User: The target is a bacterial DUF559 domain-containing protein: MRKTKNYFALPFNPELKQRARKLRQAGNLSEVLLWNQIKKKQLLGLDFDRQKIIGNYIVDFYCAELKVALEIDGESHINKAEYDARRDAYLKSLGLTVIHVTDEDVKRNLAGVMVWLEGHVALKK
The starting binder is a nanobody: EVQLVESGGGLVQTGDSLRLSCAASGSILNNAQAAWFRQAPGKQRELVARVGVLGGTSYADFAKVRFTISRDTAKQTVYLQMSSLRPEDTAVYYCAVILEGTEYWGQGTQVTVSS

Modelled complex:
């Protein structure tokens, strides 16, 4: 018998479905570059979803097996730092580990980002 | 324990340069991005510059030309080189790191630019 609720019991705000779809369609450069390196289980054999809705947030990449969110951090302005702190605290309260890479590292040293991720303790089973 | 200690602030003249340092405990910078923020009296805290674990940088618009962030992983130190300082750059400057999703902050260092 299949269970009817979301696997892993993560919150899901359905009002974000259209925004998440638009983000996937827009395909900013860093997200495309990194996705092309991790899709199809290319990173340590792990399966990632992109633009995953968790609660009231849309995370860039999510690995359900390890409960890891992988975020690409873009340029920040005054108010964004406080929002990022609330976002990270919320995700951690759900038992998620959050890995951050910067937009500039992805764009300027994608190979280094992949090596760094391959050695990251949070991505080891 | 995460500890961040800023230094290098002070009183300078318009047009001067100043280098801020942020010493991080242990080997934090091997796995953390780092940033400088500033807060002027009566204003919200704002990002100045950020550097990723692999050295990629980004800047607020006001800082792109005049400020340079860098990191020295061997010394576990983050720097902010500020040039052509103006009175509007007067603020408390804070070092911050993001390690495993948690933000850590230093106590801040005052920079005052007189006309």
């Amino acid at each position: 018998m299949r269970k009817t609720k979301n696997y892993f019991a993560l919150p899901f705000n359905p009002e974000l479905k259209q925004r998440a779809r638009k983000l996937r369609q827009a395909g900013n450069l860093s997200e495309v570059l990194l996705w092309n390196q991790i899709k199809k289980k290319q990173l340590l054999g792990l399966d990632f979803d992109r633009q995953k809705i968790i609660g009231n947030y849309i995370v860039d990449f999510y690995c359900a097996e390890l409960k890891v969110a992988l975020e690409i951090d873009g340029e920040s302005h005054i108010n964004k730092a406080e929002y990022d702190a609330r976002r990270d605290a919320y995700l951690k309260s759900l038992g998620l580990t959050v890995i951050h890479v910067t937009d500039e590292d992805v764009k300027r040293n994608l190979a280094g980002v992949m090596v760094w991720l391959e050695g990251h303790v949070a991505l080891k089973k | 324990e995460v500890q961040l200690v800023e230094s290098g602030g002070g009183l300078v003249q318009t047009g001067d340069s100043l280098r801020l340092s942020c010493a991080a405990s242990g080997s934090i910078l091997n796995n953390a991005q780092a940033a400088w923020f500033r807060q002027a009296p009566g204003k919200q805290r704002e990002l100045v510059a950020r550097v990723g674990v692999l050295g990629g940088t980004s800047y607020a618009d006001f800082a792109k030309v005049r400020f340079t962030i860098s990191r020295d992983t061997a010394k576990q130190t983050v720097y902010l080189q500020m040039s052509s300082l103006r009175p509007e750059d007067t603020a408390v400057y804070y070092c911050a790191v993001i390690l495993e999703g948690t933000e850590y902050w230093g106590q801040g260092t005052q920079v005052t630019v007189s006309s």
Where do they meet?

Reply: The site includes the target's acidic D73, E75 and D103 to D105, a nonpolar patch at G112, V113 and W116, and a strand carrying V98 and H100, near D88 and K92. All three binder CDR loops take part, especially CDR2. Numbering is sequential along each chain, without an antibody scheme. All structures and outcomes here are computed predictions, untested by experiment. Each round edits the parent, meaning the best binder so far, and is compared with it.

User: In CDR2, L54 rests against target D105, G112 and V113, and S58 against E104. Do L54I and S58R do anything to binding?

Reply: Yes, they are predicted to strengthen it, and both enter the parent. I54 keeps its backbone hydrogen bond to target D105 and also reaches N109 and W116. R58 touches target E75 and forms salt bridges with D103 and E104. Better packing, complementary charge or both may be responsible.

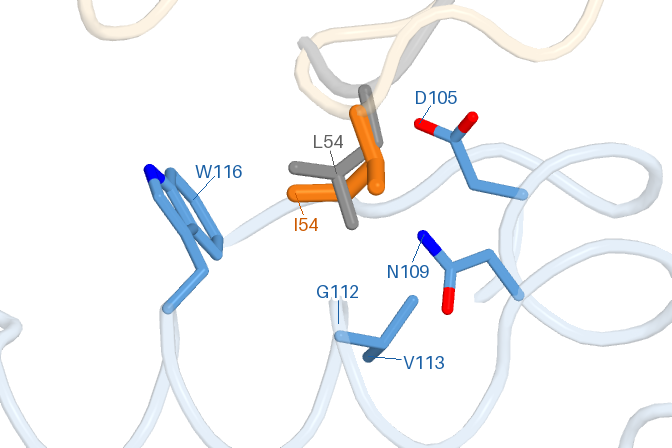
L54I, with the old side chain gray, the new one orange, and target D105, N109, G112, V113 and W116 blue. Each close-up shows one of several predicted models, with close polar atoms joined by dashes; the text counts only contacts that most of the models share.

User: G52 grazes target T102 and D105, and the G55 backbone hydrogen-bonds to D105. What happens with G52P and G55L?

Reply: Predicted binding falls sharply, with no reliable placement on the target, so the parent stays. CDR2 may need glycine's small size or backbone freedom at one or both positions.

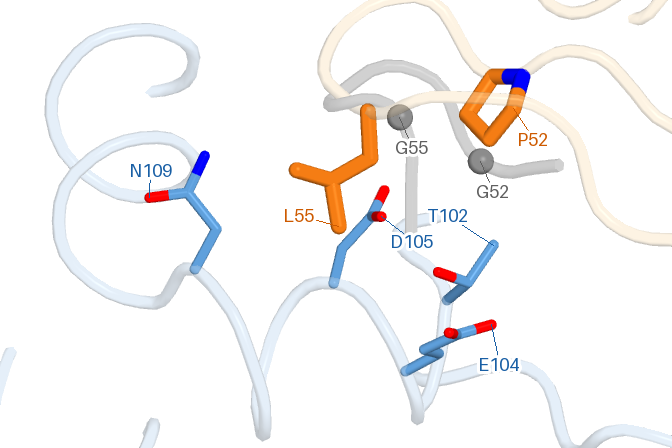
G52P and G55L beside target T102, E104, D105 and N109.

User: The G56 backbone also bonds to target D105, while T57 brushes E104 and R108. Would G56D with T57N hurt the binder's grip?

Reply: Yes, the predicted loss is large, and neither is kept. No dependable complex emerges, but D56 could distort the turn or repel the target's acids.

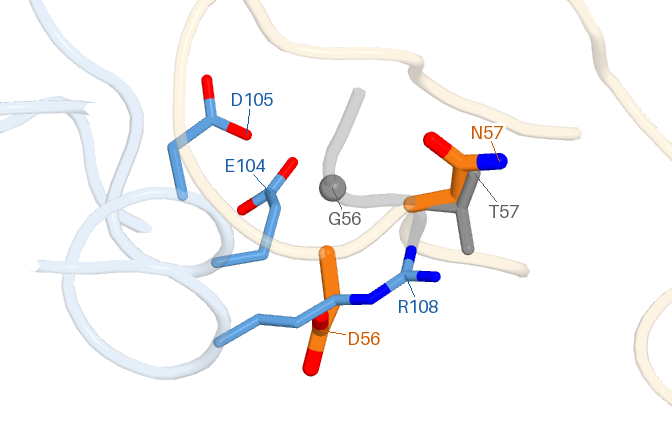
G56D and T57N laid onto the parent's pose, near target E104, D105 and R108.

User: R58 pairs with target D103 and E104, and the backbone of CDR3's E100 bonds to K92. Is R58H with E100P favourable?

Reply: No, it is predicted to be strongly unfavourable and is dropped. The bound arrangement is uncertain. Histidine is mostly uncharged and proline restricts the backbone, so either could contribute.

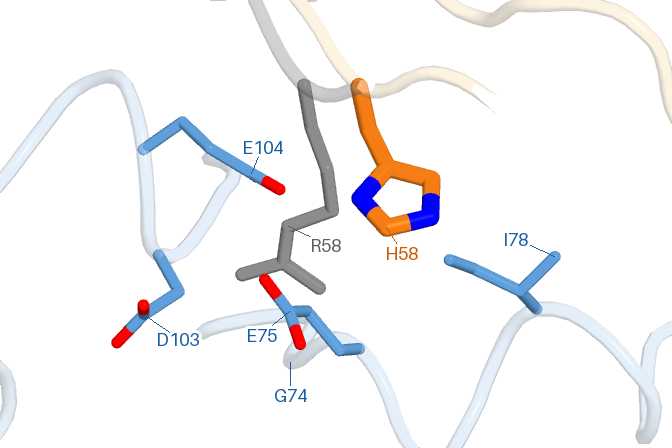
R58H among target E75, D103 and E104.

User: CDR2's R50 bonds to the target backbone at D73 and G74 and pairs with E104, while binder E100 bonds to K92. Do R50H and E100D affect binding?

Reply: Yes, they are expected to weaken it, so the parent stands. The new contacts cannot be trusted, though histidine plausibly lacks the reach and charge needed at 50. E100D may share the blame.

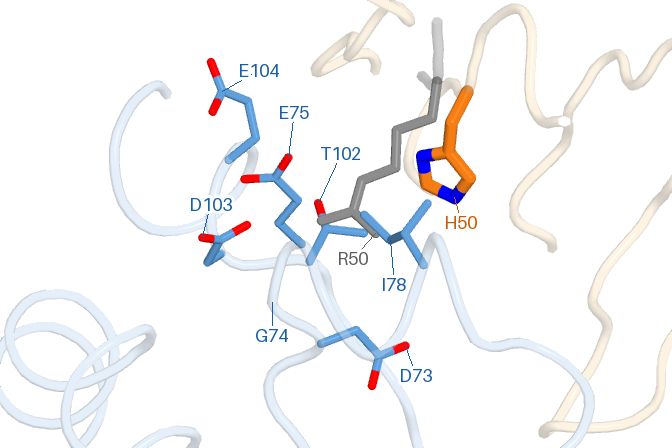
R50H facing target D73, G74, T102 and E104.

User: In CDR1, Q33 hydrogen-bonds to target D73 and lies against T102. What happens with Q33N?

Reply: Predicted binding goes up, and the edit is kept. N33 still touches target T102 but now bonds to the H100 backbone, while binder R50 gains contact with target D73. The shorter amide seems to fit the strand better and may leave room for the arginine.

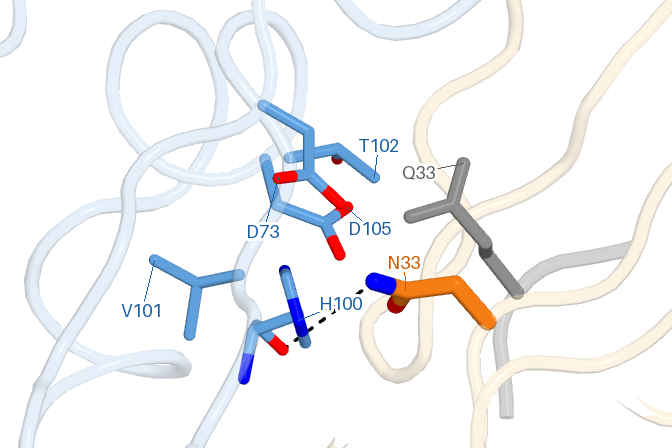
Q33N with target D73, H100 and T102.

User: I54 covers the target patch from D105 to W116, and R58 now forms salt bridges with E75, D103 and E104. Would I54L with R58K loosen the grip?

Reply: No, binding is predicted to hold about steady, and the parent is unchanged. L54 loses target N109 and W116, and K58 touches target I78 and E104 without salt bridges. Those lost contacts thus seem dispensable here, and a positive charge at 58 may be enough.

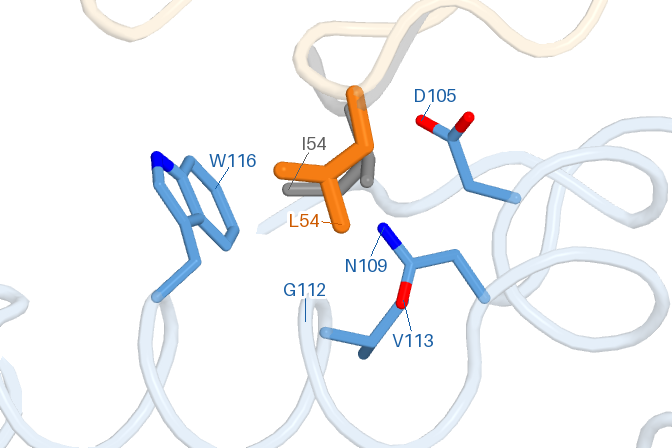
I54L against target D105, N109, G112, V113 and W116.

User: R50 now contacts target D73, I78, T102 and E104. Is R50K a favourable edit?

Reply: No, predicted binding is far weaker, so arginine stays. K50 only skims target D73, and binder R58 loses its salt bridges to target E75 and D103. Since lysine retains the charge, the position probably depends on arginine's longer reach and flat, hydrogen-bonding guanidinium group.

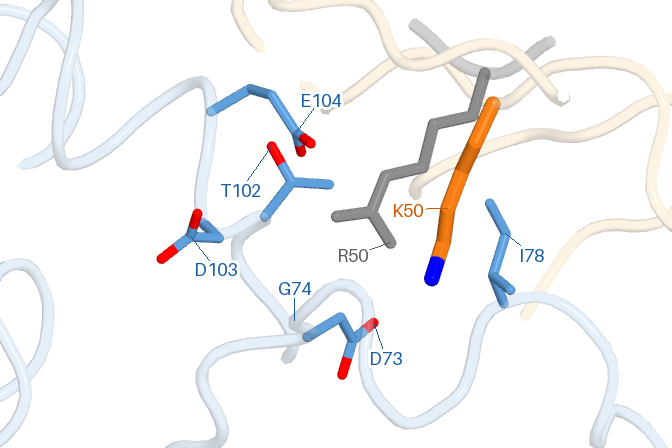
R50K near target D73, I78, T102 and E104.

User: The backbone of CDR1's N30 bonds to target W116, and E100 now lightly contacts target K92 and V98. Do N30R and E100L change binding?

Reply: Yes, modelled binding strengthens, and both are carried forward. R30 keeps the same backbone bond, while L100 adds faint contacts with target T97 and H120. These small differences do not clearly explain the gain or show which edit supplies it.

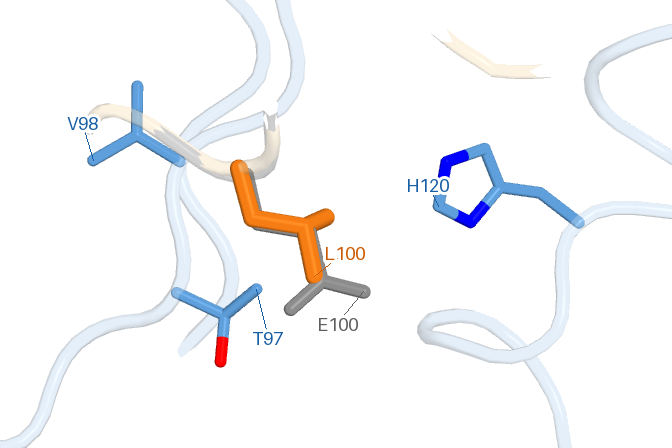
E100L beside target T97, V98 and H120.

User: N33 bonds to the target's H100 backbone, and G56 to its D105. What happens with N33H and G56L?

Reply: Binding is predicted to drop steeply, leaving no credible pose, and both are discarded. A ring may crowd position 33, or leucine may strain the CDR2 turn.

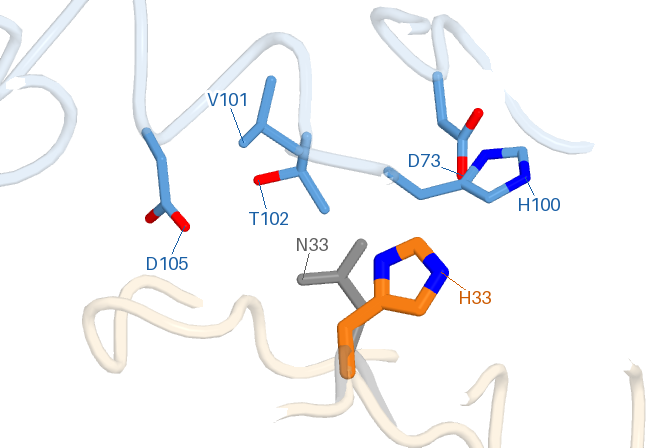
N33H with target D73, H100 and T102.

User: CDR3's G101 makes a backbone-to-backbone hydrogen bond with target V98. Would G101A hurt?

Reply: Yes, it is expected to weaken binding, so glycine remains. A101 touches target D88 and V98, but the hydrogen bond is gone. The added methyl probably shifts the loop away from its pairing with the strand.

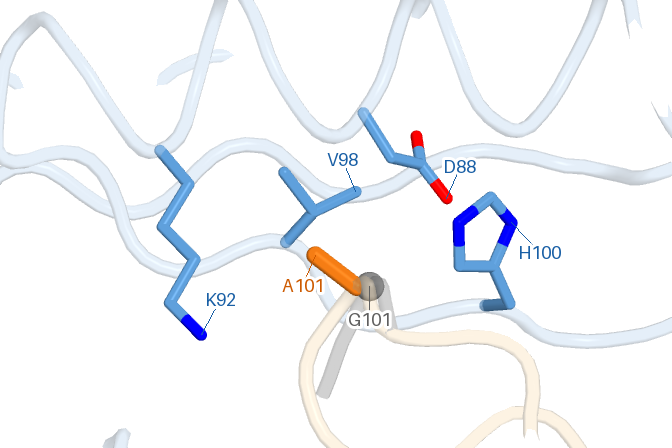
G101A near target D88, K92, V98 and H100.

User: N33 engages target H100 and T102, and G52 sits just against T102 and D105. Is N33I with G52K favourable?

Reply: No, the prediction is much worse, without a settled binding mode, and the parent stays. Isoleucine cannot make asparagine's side-chain hydrogen bond, and lysine may not fit at 52.

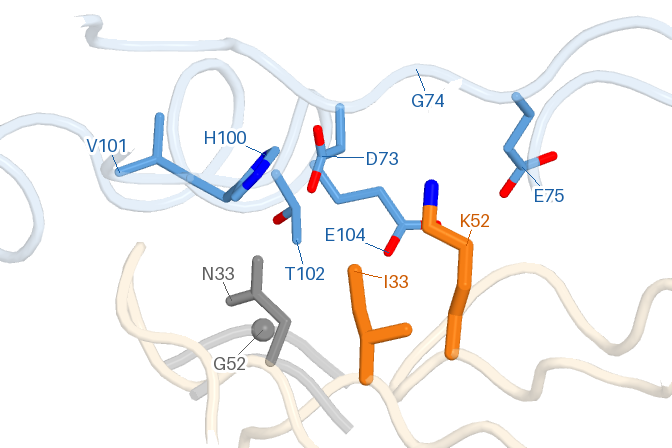
N33I and G52K among target D73, H100, T102 and E104.

User: In this parent, R58 lies against target E75 and E104, while L100 brushes K92, T97, V98 and H120. Do R58F and L100G make any difference?

Reply: Yes, they weaken predicted binding and are not kept. F58 touches the same residues, G100 loses target T97 and H120, and binder L47 leaves target I78. Removing positive charge beside the acids could matter, as could a floppier CDR3.

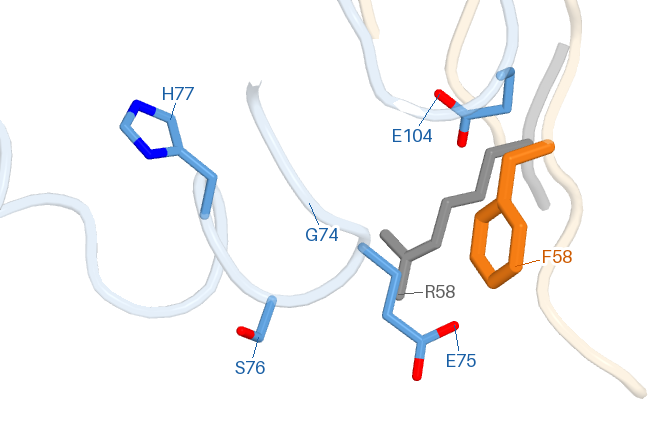
R58F beside target E75, S76 and E104.

User: R30 bonds through its backbone to target W116, and I54 to D105 while covering the nonpolar patch. What happens with R30D and I54P?

Reply: Computed binding falls a long way, and both are rejected. No convincing complex forms. Proline lacks a backbone NH to donate to target D105, and the charge reversal at 30 may add to the cost.

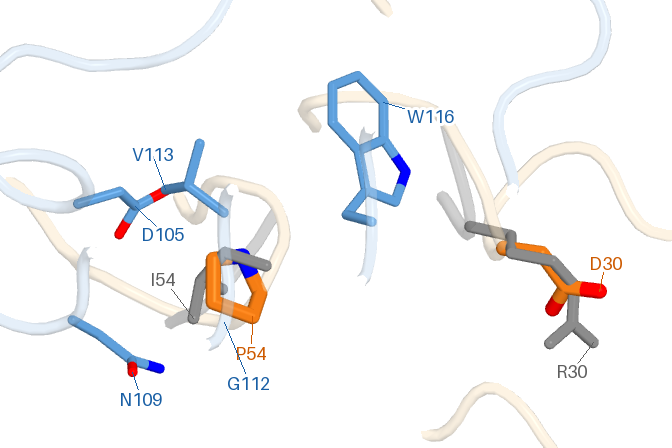
I54P and R30D with target D105, V113 and W116.

User: G52 lies near target T102 and D105, and I54 still holds D105 and the patch. Would G52A with I54P hurt the grip?

Reply: Yes, severely in the prediction, so the parent remains. The pose is again unresolved. Proline is the shared suspect, which leaves alanine's own effect unknown.

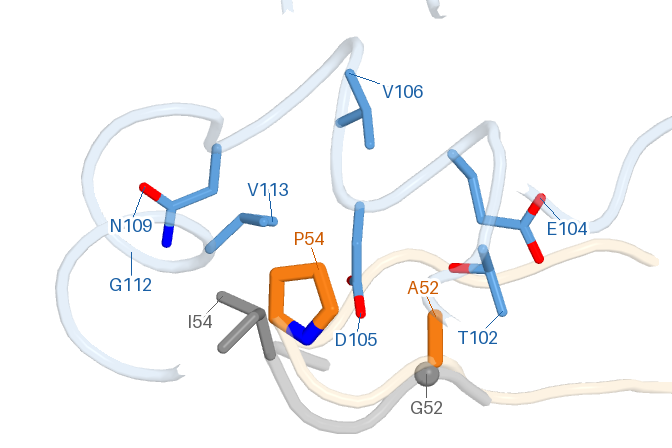
G52A and I54P laid onto the parent's pose, near target T102, D105 and V113.

User: CDR1's N31 grazes target W116 and H120, as G52 does T102 and D105. Is N31G with G52Y favourable?

Reply: No, it is predicted to be very unfavourable and is set aside. There is no trustworthy structure, but tyrosine could be too bulky at 52, and G31 could loosen CDR1.

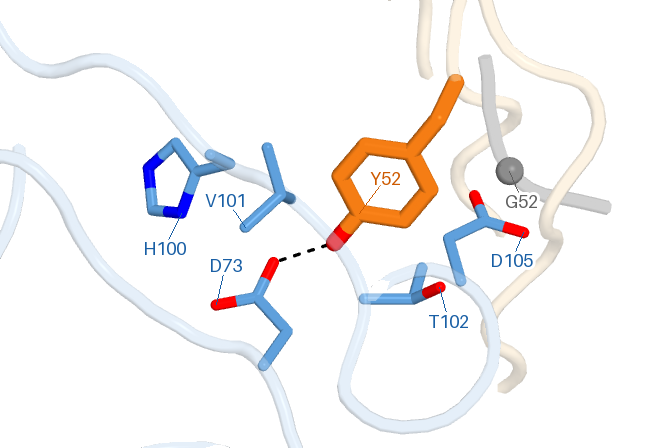
G52Y near target D73, H100, T102 and D105.

User: N31 skims target W116 and H120, and CDR3's I98 leans on H100. Do N31D and I98K alter binding?

Reply: Yes, they are predicted to improve it, and both join the parent. K98 keeps contact with target H100 and adds a salt bridge to D88, while D31 stays peripheral. In the binder framework, Q44 gains contact with target I78 as L47 loses it. The salt bridge is a plausible cause, though neither edit is tried alone.

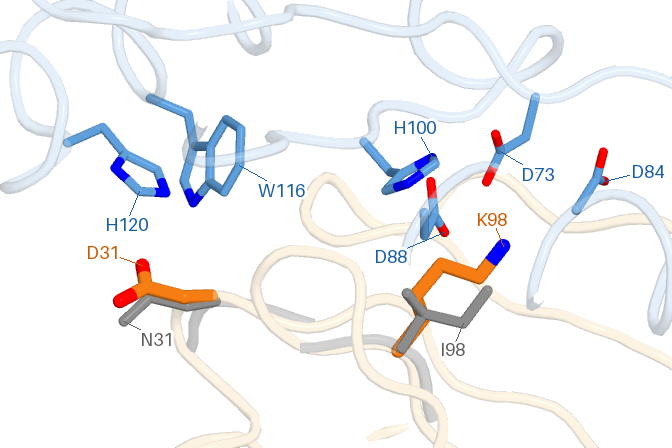
I98K and N31D with target D88, H100, W116 and H120.

User: G52 borders target T102 and D105, and V53 touches W116 and bonds through its backbone to D105. What happens with G52D and V53F?

Reply: Expected binding drops greatly, with no clear placement, and neither is retained. D52 may repel target D105, and phenylalanine may crowd target W116.

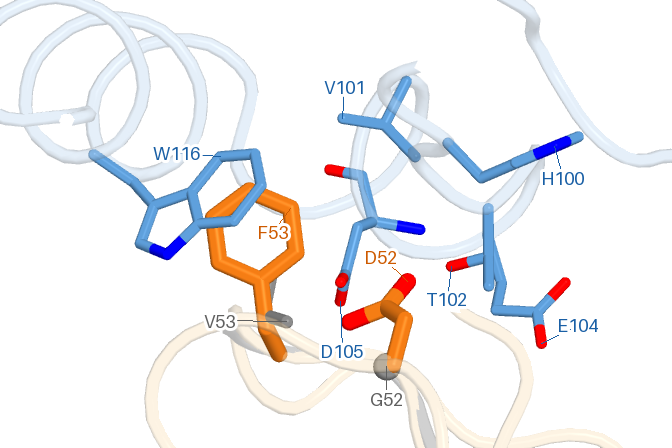
G52D and V53F laid onto the parent's pose, near target T102, D105 and W116.

User: CDR3's L99 has no consistent contact with the target. Would L99Y weaken the grip?

Reply: No, predicted binding stays about level, and the parent keeps leucine. Y99 finds no lasting partner either, which probably explains the tolerance. Elsewhere, binder D31 gains a hydrogen bond to target W116, while binder Q44 leaves target I78.

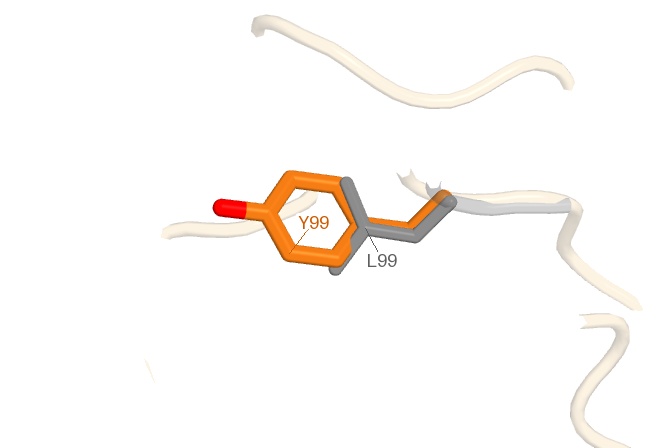
L99Y, with no target residue close enough to draw.

User: Which design is best overall?

Reply: It carries N30R, N31D, Q33N, L54I, S58R, I98K and E100L: EVQLVESGGGLVQTGDSLRLSCAASGSILRDANAAWFRQAPGKQRELVARVGVIGGTRYADFAKVRFTISRDTAKQTVYLQMSSLRPEDTAVYYCAVKLLGTEYWGQGTQVTVSS
It is predicted to bind far better than the start, with moderate confidence in the modelled interface.

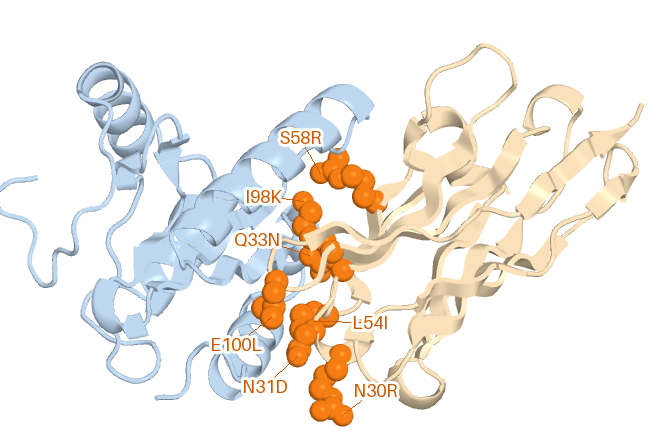
The final complex, with the target pale blue, the binder pale orange and the changed side chains as orange spheres.

User: What does this target want from a binder?

Reply: The predictions favour positive side chains facing its acids. Binder R50 is the clearest case, bonding to the target's D73 and G74 backbone and pairing with E104, and even lysine substitutes poorly. Position 58 appears to accept arginine or lysine near target E104, and binder K98 reaches target D88.

They also favour a CDR2 backbone that bonds to target D105, with aliphatic side chains at binder 53 and 54 against the patch around target W116. Along the target strand, a short amide at binder 33 suits H100, and glycine at binder 101 pairs with V98. Binder T102 adds a hydrogen bond to target K92.

The predictions argue against replacing binder R50 or G101. They also discourage replacing the glycines at 52, 55 and 56, putting proline at 54, placing histidine or isoleucine at 33, or removing the charge at 58, although those warnings all rest on paired edits.